Shaping an antibody Fv against a YlxR family protein

The target is a YlxR family protein from Schaalia canis, with this sequence: MKNPSTSLAEQGEGEGDAEGHPRVAPQRTCAGCGGKASRNTLIRVVANADLHLVVDSQRALPGRGAWVHPAPECVAGAQQRRALPRLLKLPGAAPVPSEEFWRELALAALSEAPTASTHE

The starting design is an antibody Fv, a pair of heavy and light variable domains: VH: EVQLQQSGAELVKPGASVKLSCTSSGFDLLPFIIQWVKQRPEEGLEWIGRIIVALEETKYDPKFQGKATITVDTSSNTAYLQLNSLTSEDTALYYCTRLPLSGYYGMGYWGQGTLVTVSA VL: DIQMTQSPASLSASVGETVTITCRASGNIRNRLSWFQQKQGKSPQLLVYSASNLADGVPSRFSGSGSGTQYSLKINSLQPEDFGTYYCQHIYSDPLTFGGGTKLEIK

In silico complex, binder last:
């Protein structure tokens, strides 16, 4: 989603202002490419109590979030840059993100891409 | 630098099989869909099939069903194309490439191609 | 299965001219179409994805357009490095077929 809006507080959003500018969800920075987008167009990642990364598909889990475009290139970029632990401010002793987590994130990013579906 | 590096040229006899490799450097294959493409001399591009790496799910053009098998080894970051029961019709360049999905950037990278020559 | 019909099969043009290449799909592909350029002896390279988005590093003289079943690649002000063969590919449904190609030659 493309927005000509003012970036609001991390959780704030609302209707358009008096000048007719639409209100939009707060902007977040993609961990993969560094680009900004409305948070409702991004995949949210959090750390659970054991400091393992999880995909927060409902955007409802507590804690600091990191954000990734739903695109394979952004998933790969986030992995290469080791951006998610840094953005989530995990301690150096935290577990390395698992292969299972990366697979889950990859699948979430493909569910929003055009599917080469099992069209039979 | 981001690359798909393909294995070297193959000279094989009719009836044999060959397994071609495509190794990613600079990015993890896991979030991508990898496709294989055939190009006979002086001819166009012919889609063989694709693999959704995170699911290891394959689909093929019906012309290649039984001829081609696409696999991936995520631990070595390598996709494979196996071609069976080779005939002179299989003499071609074979490319691997990422499927250029919708997203916030389009980095469609192709391997350099592997020449397979089937000769008695 | 969706078939892609690309035209013209070949095209001669001079440096500085504007050319347009078309692809027609046998069914609606919802803008899930890519354009590739292949220079003689080289691998194809992505020019356009999602019908109209330029890949990184592609000069702005290239543009893609279209919707539904009809798509075009336009090259403004041809440069010597633009000569080669162009292909479209849809990625709407398997099989992900290519158009037959358009060979763009210098006049």
């Amino acid at each position: 989603m493309k927005n000509p809006s003012t970036s609001l507080a991390e959780q704030g959003e609302g209707e358009g202002d008096a000048e007719g500018h639409p209100r939009v969800a707060p902007q977040r920075t993609c961990a993969g490419c560094g680009g900004k987008a409305s948070r409702n167009t991004l995949i949210r990642v959090v750390a659970n109590a054991d400091l393992h990364l999880v995909v927060d598909s409902q955007r409802a889990l507590p804690g600091r979030g990191a954000w990734v475009h739903p695109a394979p290139e952004c998933v790969a970029g986030a992995q290469q840059r080791r951006a998610l632990p840094r953005l989530l401010k995990l301690p150096g002793a935290a577990p390395v993100p698992s292969e299972e987590f990366w697979r889950e994130l990859a699948l979430a990013a493909l569910s929003e891409a055009p599917t080469a579906s099992t069209h039979e | 630098e981001v690359q798909l590096q393909q294995s070297g040229a193959e000279l094989v006899k009719p009836g044999a099989s060959v397994k071609l490799s495509c190794t990613s450097s600079g990015f993890d294959l896991l979030p991508f869909i990898i496709q294989w493409v055939k190009q006979r001399p002086e001819e166009g591009l012919e889609w063989i099939g694709r693999i959704i790496v995170a699911l290891e799910e394959t689909k093929y053009d019906p012309k290649f069903q039984g001829k081609a098998t696409i696999t991936v080894d995520t631990s070595s970051n390598t996709a494979y194309l196996q071609l069976n029961s080779l005939t002179s019709e299989d003499t071609a360049l074979y490319y691997c490439t990422r499927l250029p999905l919708s997203g916030y950037y389009g980095m469609g990278y192709w391997g350099q191609g592997t020449l397979v020559t089937v000769s008695a | 299965d969706i078939q892609m019909t690309q035209s013209p099969a070949s095209l001669s043009a001079s440096v500085g001219e504007t050319v347009t290449i078309t692809c027609r799909a046998s069914g609606n592909i919802r803008n899930r179409l890519s354009w590739f350029q292949q220079k003689q002896g080289k691998s194809p390279q992505l020019l356009v994805y999602s019908a109209s988005n330029l890949a990184d590093g592609v000069p702005s003289r290239f543009s893609g357009s279209g919707s539904g079943t009809q798509y075009s690649l336009k090259i403004n002000s041809l440069q010597p490095e633009d000569f080669g063969t162009y292909y479209c590919q849809h990625i709407y449904s398997d099989p992900l077929t290519f158009g037959g190609g358009t060979k763009l030659e210098i006049k």

All structures and outcomes here are computed, with the effect of each mutation inferred from a modelled complex and never measured. Binder residues carry the prefix H: or L: for the heavy or light chain, and residues without a prefix belong to the target. Numbering runs sequentially along each chain and follows no antibody scheme.

The starting design rests its heavy-chain loops on two target helices and the loops beside them. In CDR-H1, H:Phe32 lies against Pro72, Glu73 and Ala76 of the first helix, H:Leu30 meets Trp102 and Arg103 of the second, and H:Pro31 spans the two. H:Asp28 hydrogen-bonds to Gln79, and H:Ile33 reaches Leu110. CDR-H2 sits along the second helix at Arg103 and Leu107, while CDR-H3 meets Cys33, His69 and the start of the first helix. Each trial is compared with the parent sequence, meaning the best design so far.

Trial 1. H:A54Y yields a binder that is predicted to grip the target far less firmly than the parent sequence. In CDR-H2, H:Ala54 makes a backbone hydrogen bond with Arg103 and rests against Leu107. The tyrosine variant cannot be placed on the target with confidence, so it has no reliable contacts to read. A plausible inference is that a large ring is hard to accommodate so close to the helix. The mutation is dropped.

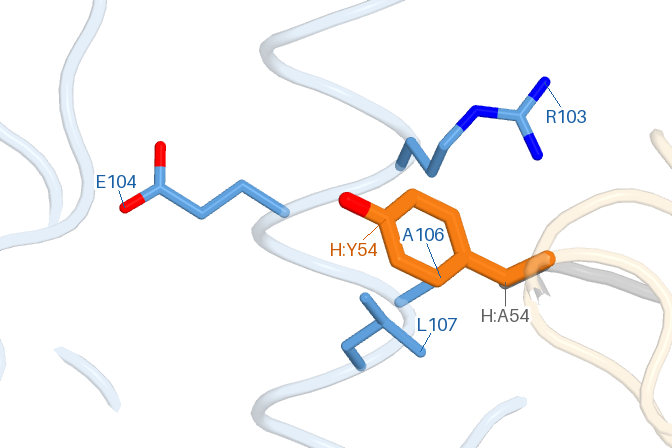
H:A54Y laid onto the earlier design's pose near Arg103, Ala106 and Leu107, with the old side chain gray, the new one orange and target residues blue, as in all close-ups. These views use one predicted model apiece and draw its polar contacts as dashes; some don't hold up in repeat predictions, and the text doesn't count them.

Trial 2. What H:Y104S does to predicted binding is reduce it sharply. H:Tyr104, in CDR-H3, lies against His69, and with serine in its place no dependable binding arrangement emerges. Serine keeps a hydroxyl but gives up the ring, which suggests that the broad aromatic surface is what serves this target loop. The parent sequence keeps its tyrosine.

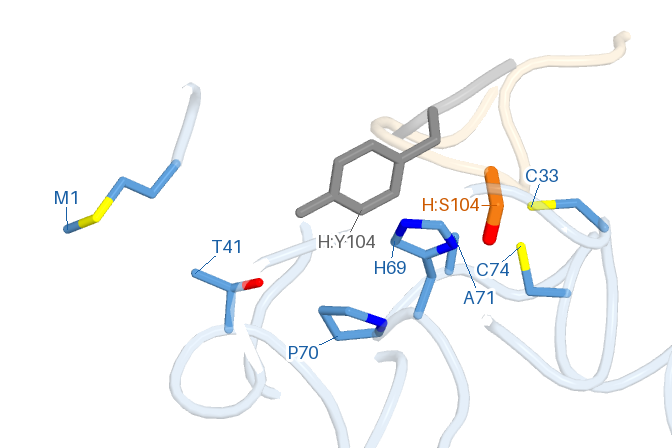
H:Y104S laid onto the earlier design's pose, near Cys33, His69, Pro70 and Ala71.

Trial 3. With H:I33L + H:L101W, modelled affinity for the target falls steeply. In the parent sequence, H:Ile33 contacts Leu110, and H:Leu101 of CDR-H3 contacts Pro72. The variant's position on the target is uncertain. Both replacements are hydrophobic, so shape may be the difficulty: leucine branches differently from isoleucine, and tryptophan needs much more room than leucine. Their effects cannot be separated, and neither is kept.

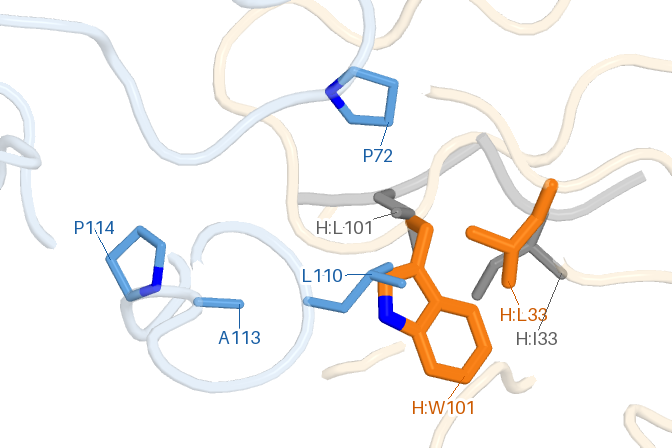
H:I33L + H:L101W with Pro72, Leu110, Ala113 and Pro114.

Trial 4. For this binder, H:S102L + H:Y105N is predicted to hinder binding severely. Both positions are in CDR-H3, where H:Ser102 has no consistent target contact and H:Tyr105 covers Cys33, Glu73 and Cys74. The variant finds no well-defined seat. The pair adds nonpolar bulk at one point of the loop and removes a ring at another, but this trial cannot say which matters. Both mutations are discarded.

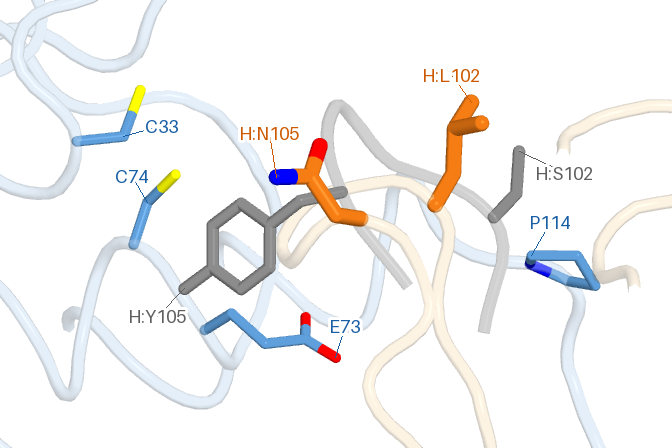
H:S102L + H:Y105N laid onto the earlier design's pose, near Cys33, Glu73, Cys74 and Pro114.

Trial 5. H:R50K + H:L101R, compared with the parent sequence, is predicted to reduce affinity greatly. H:Arg50 in CDR-H2 has no lasting contact with the target, whereas H:Leu101 leans on Pro72. Again the modelled complex is too uncertain to interpret. Arginine would bring a charge to a nonpolar contact, and lysine could alter how position 50 supports nearby loops. Since H:Leu101 has changed only alongside other mutations, its importance remains a conjecture. The parent sequence stands.

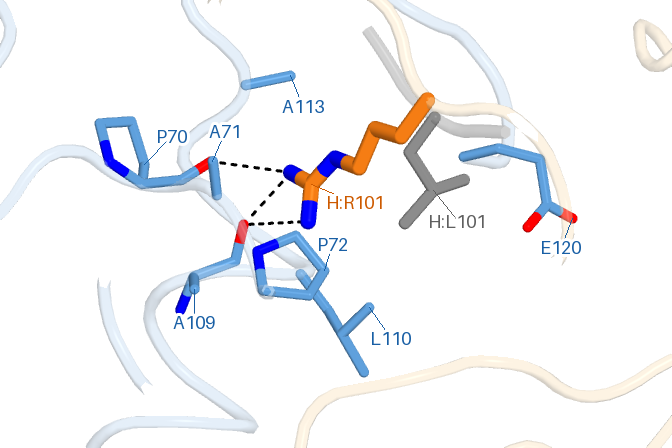
H:L101R with target residues including Pro72, Leu110, Ala113 and Glu120.

Trial 6. H:P31F + L:S93Q on the binder sends predicted binding up. H:Pro31 contacts Pro72, Val75, Ala76 and Ala106. Phenylalanine gives up Pro72, keeps the others and extends to Gln79 and Trp102, so its ring bridges a largely hydrophobic patch formed by both helices. In CDR-L3, L:Ser93 has no regular contact, and glutamine there only grazes Pro114. The contacts make the phenylalanine the likelier contributor, though it is not tested alone. Both mutations enter the parent sequence.

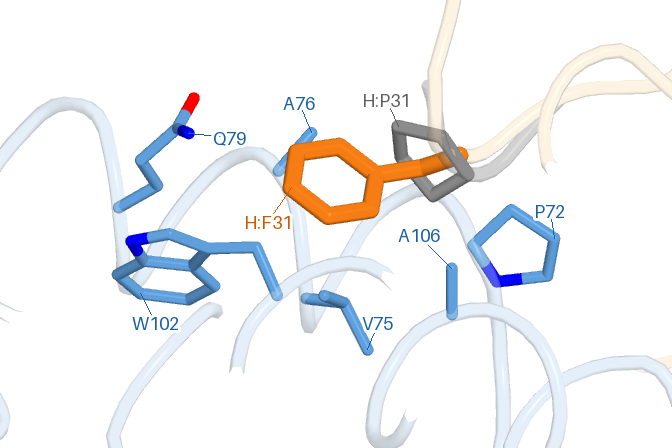
H:P31F with Pro72, Val75, Ala76, Gln79, Trp102 and Ala106.

Trial 7. H:F31P + L:R32E yields a binder expected to hold the target much less firmly than the parent sequence. The reversion removes the ring between the helices. In CDR-L1, L:Arg32 lies against Glu112 and hydrogen-bonds to its backbone, and glutamate would put like charges together there. No trustworthy complex is obtained. The starting design has a defined seat with proline at H:31, so charge repulsion is a reasonable suspect, but the pair does not isolate it. Neither mutation is carried forward.

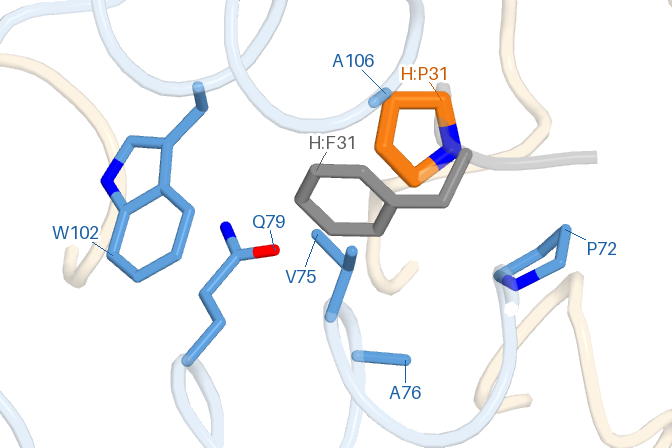
H:F31P with Pro72, Val75, Ala76, Gln79, Trp102 and Ala106.

Trial 8. The predicted effect of H:L55N is to improve binding. Leucine and asparagine at this CDR-H2 position both rest against Leu107, and elsewhere the hydrogen bond from H:Asp28 to Gln79 disappears. These contacts do not explain the gain. They do show that the partner of a target leucine need not itself be hydrophobic. H:Asn55 joins the parent sequence.

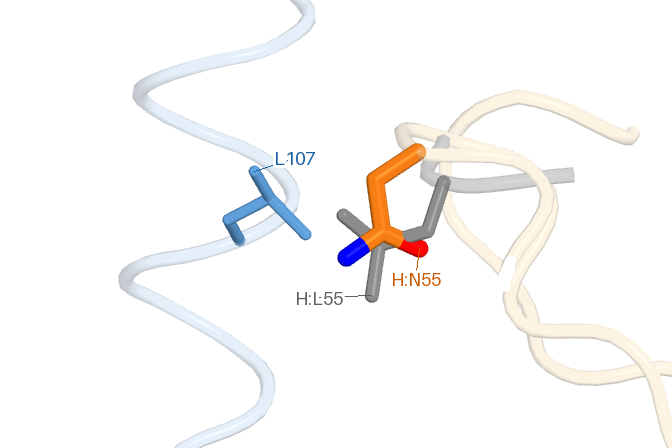
H:L55N beside Leu107.

Trial 9. With H:L30D, computed affinity decreases by a large margin. H:Leu30 nestles against Trp102 and Arg103. Aspartate forms a salt bridge with Arg103 but no longer covers the tryptophan. The likely lesson is that an ion pair, which must compete with water, is poor payment for lost hydrophobic contact at this spot. The leucine stays.

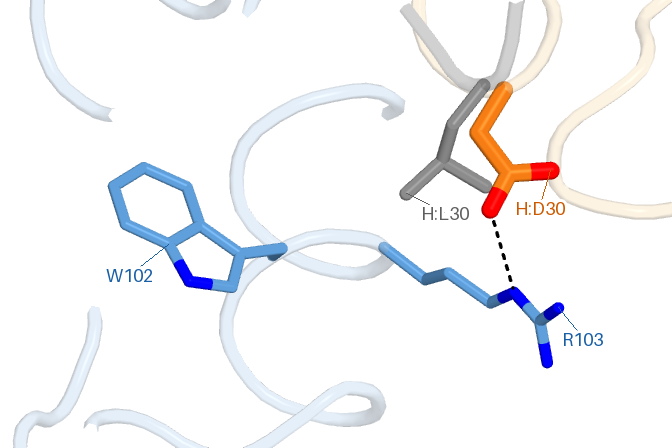
H:L30D with Trp102 and Arg103.

Trial 10. H:G103K + H:M107L helps this binder's predicted binding. Both mutations lie in CDR-H3. H:Gly103 has no stable target contact, whereas lysine reaches Glu112 and forms a salt bridge. Methionine and leucine at H:107 each just brush Glu73. Around them, H:Leu101 gains contact with Ala113, while H:Ser102 loses a hydrogen bond to Glu112 and H:Tyr105 leaves Cys33. The new charge pair is an attractive explanation, and unlike the one in trial 9 it replaces no hydrophobic side chain, but its share is not isolated. Both mutations are adopted.

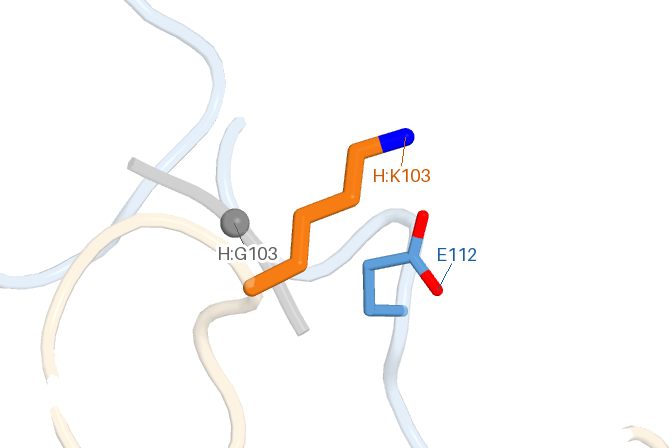
H:G103K with Glu112.

Trial 11. H:A54Y + L:I91T is predicted to leave affinity far below that of the parent sequence. This time the tyrosine variant can be placed. It keeps the backbone hydrogen bond with Arg103, and its ring lies along Ala106, Leu107 and Leu110. H:Asn55 loses Leu107 and H:Leu101 loses Ala113, while H:Asp28 regains Gln79 and H:Phe31 picks up Pro72. At L:91 in CDR-L3, isoleucine and threonine alike only skim Pro114. Together with trial 1, this suggests that the ring makes its contacts at its neighbours' expense, although the threonine may contribute. Both mutations are set aside.

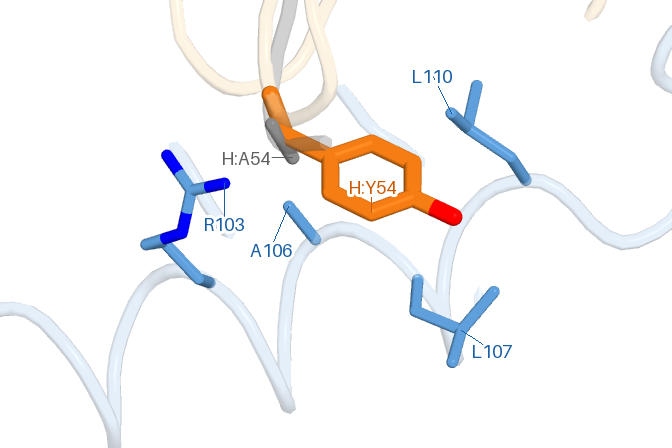
H:A54Y with Arg103, Ala106, Leu107 and Leu110.

Trial 12. H:Y105N + H:G106P leaves predicted binding about flat against the parent sequence. H:Tyr105 lies on Glu73 and Cys74, and H:Gly106 has no settled contact. Their replacements each make only a faint contact with Glu73. The rest of CDR-H3 adjusts: H:Tyr104 takes over Cys74, H:Leu101 meets Pro72 and H:Ser102 hydrogen-bonds to Glu73. The salt bridges from H:Arg98 to Glu73 and from H:Lys103 to Glu112 are lost. Gains and losses appear to cancel, so in this setting neither the H:105 ring nor these bridges are indispensable, and trial 4 cannot simply be blamed on the asparagine. The parent sequence is retained.

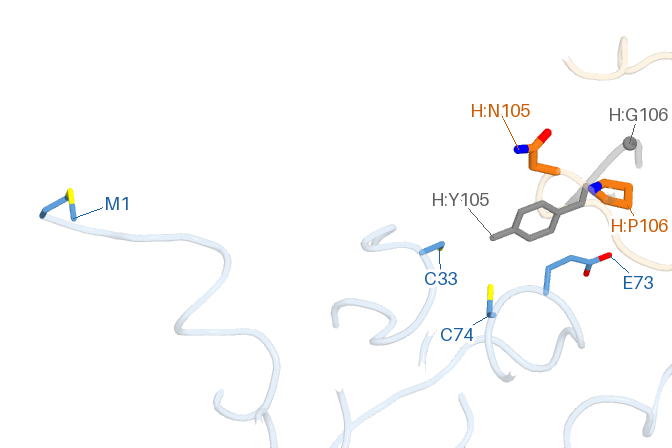
H:Y105N + H:G106P with Cys33, Glu73 and Cys74.

Trial 13. H:V53Q yields a binder whose modelled grip is less firm than that of the parent sequence. H:Val53 in CDR-H2 hardly reaches Arg103, while the glutamine variant gains a backbone hydrogen bond with it. The contacts do not account for the decline. Perhaps the compact valine helps hold the loop's shape. It remains in place.

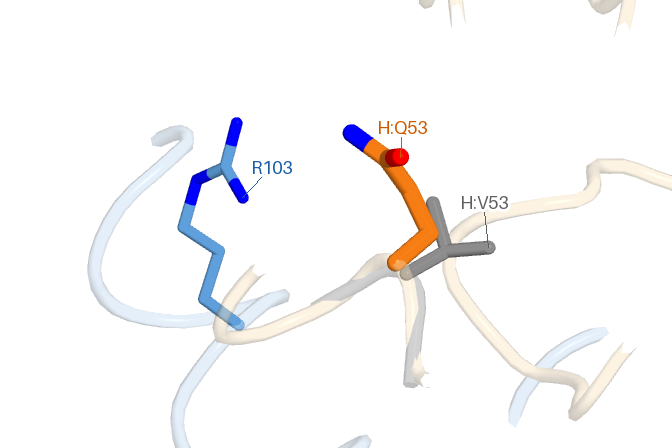
H:V53Q beside Arg103.

Trial 14. What H:I33S does to predicted binding is cut it substantially. Isoleucine sits against Leu110, which the small, polar serine scarcely reaches. H:Leu30 also loses Trp102 and H:Leu99 loses Pro114, and a new hydrogen bond from H:Ser102 to Glu73 evidently does not compensate. The isoleucine seems to support hydrophobic contacts beyond its own. Trial 3 is consistent with a need for its particular shape, without proving it. The mutation is not kept.

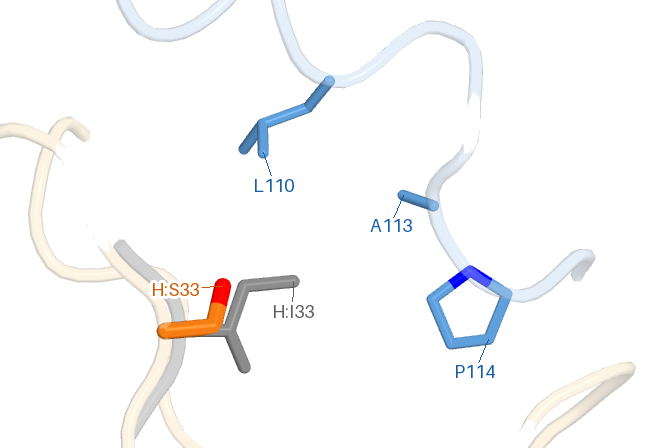
H:I33S with Leu110, Ala113 and Pro114.

The best design overall is the one from trial 10, carrying H:P31F + H:L55N + H:G103K + H:M107L + L:S93Q. Its interface is modelled with confidence, and it is predicted to bind far better than the starting design. Its sequence is: VH: EVQLQQSGAELVKPGASVKLSCTSSGFDLLFFIIQWVKQRPEEGLEWIGRIIVANEETKYDPKFQGKATITVDTSSNTAYLQLNSLTSEDTALYYCTRLPLSKYYGLGYWGQGTLVTVSA VL: DIQMTQSPASLSASVGETVTITCRASGNIRNRLSWFQQKQGKSPQLLVYSASNLADGVPSRFSGSGSGTQYSLKINSLQPEDFGTYYCQHIYQDPLTFGGGTKLEIK

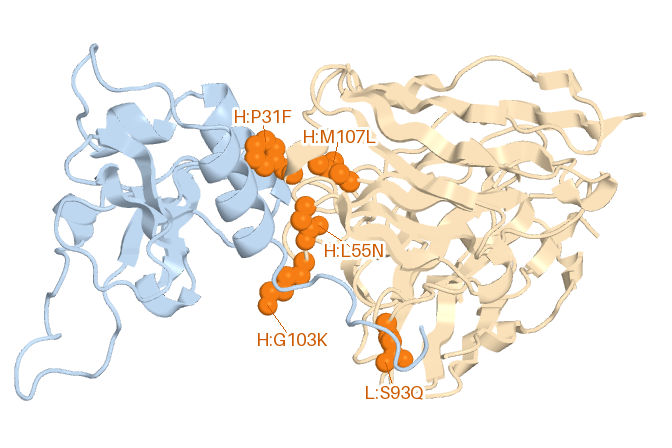
The whole final complex, with the target pale blue, the binder pale orange and the side chains that differ from the start as orange spheres.

For this target, the predictions favor hydrophobic cover across the two helices and the adjoining loop: leucine at H:30 against Trp102, aromatic rings at H:31 and H:32 over the patch running from Pro72 to Ala106, and isoleucine at H:33 against Leu110. They favor a ring at H:104 beside His69. In CDR-H2 they prefer compact residues, with valine at H:53, alanine at H:54 and asparagine at H:55.

The loop from Glu112 to Ser117 supplies the other side of the site. In the best design, H:Lys103 and L:Arg32 meet the acidic Glu112, H:Leu99 and L:Leu96 flank Pro114, and the CDR-L3 backbone hydrogen-bonds to Thr115. Positive charge near Glu112 looks suitable, though the evidence comes from paired mutations. H:105 and H:106 can change together at little predicted cost.

The predictions argue against tyrosine at H:54, serine at H:33 or H:104, and trading the Trp102 contact for a salt bridge. More tentatively, they disfavor a bulky or charged residue at H:101 and an acid facing Glu112. A new hydrogen bond or ion pair should be weighed against the contacts it displaces.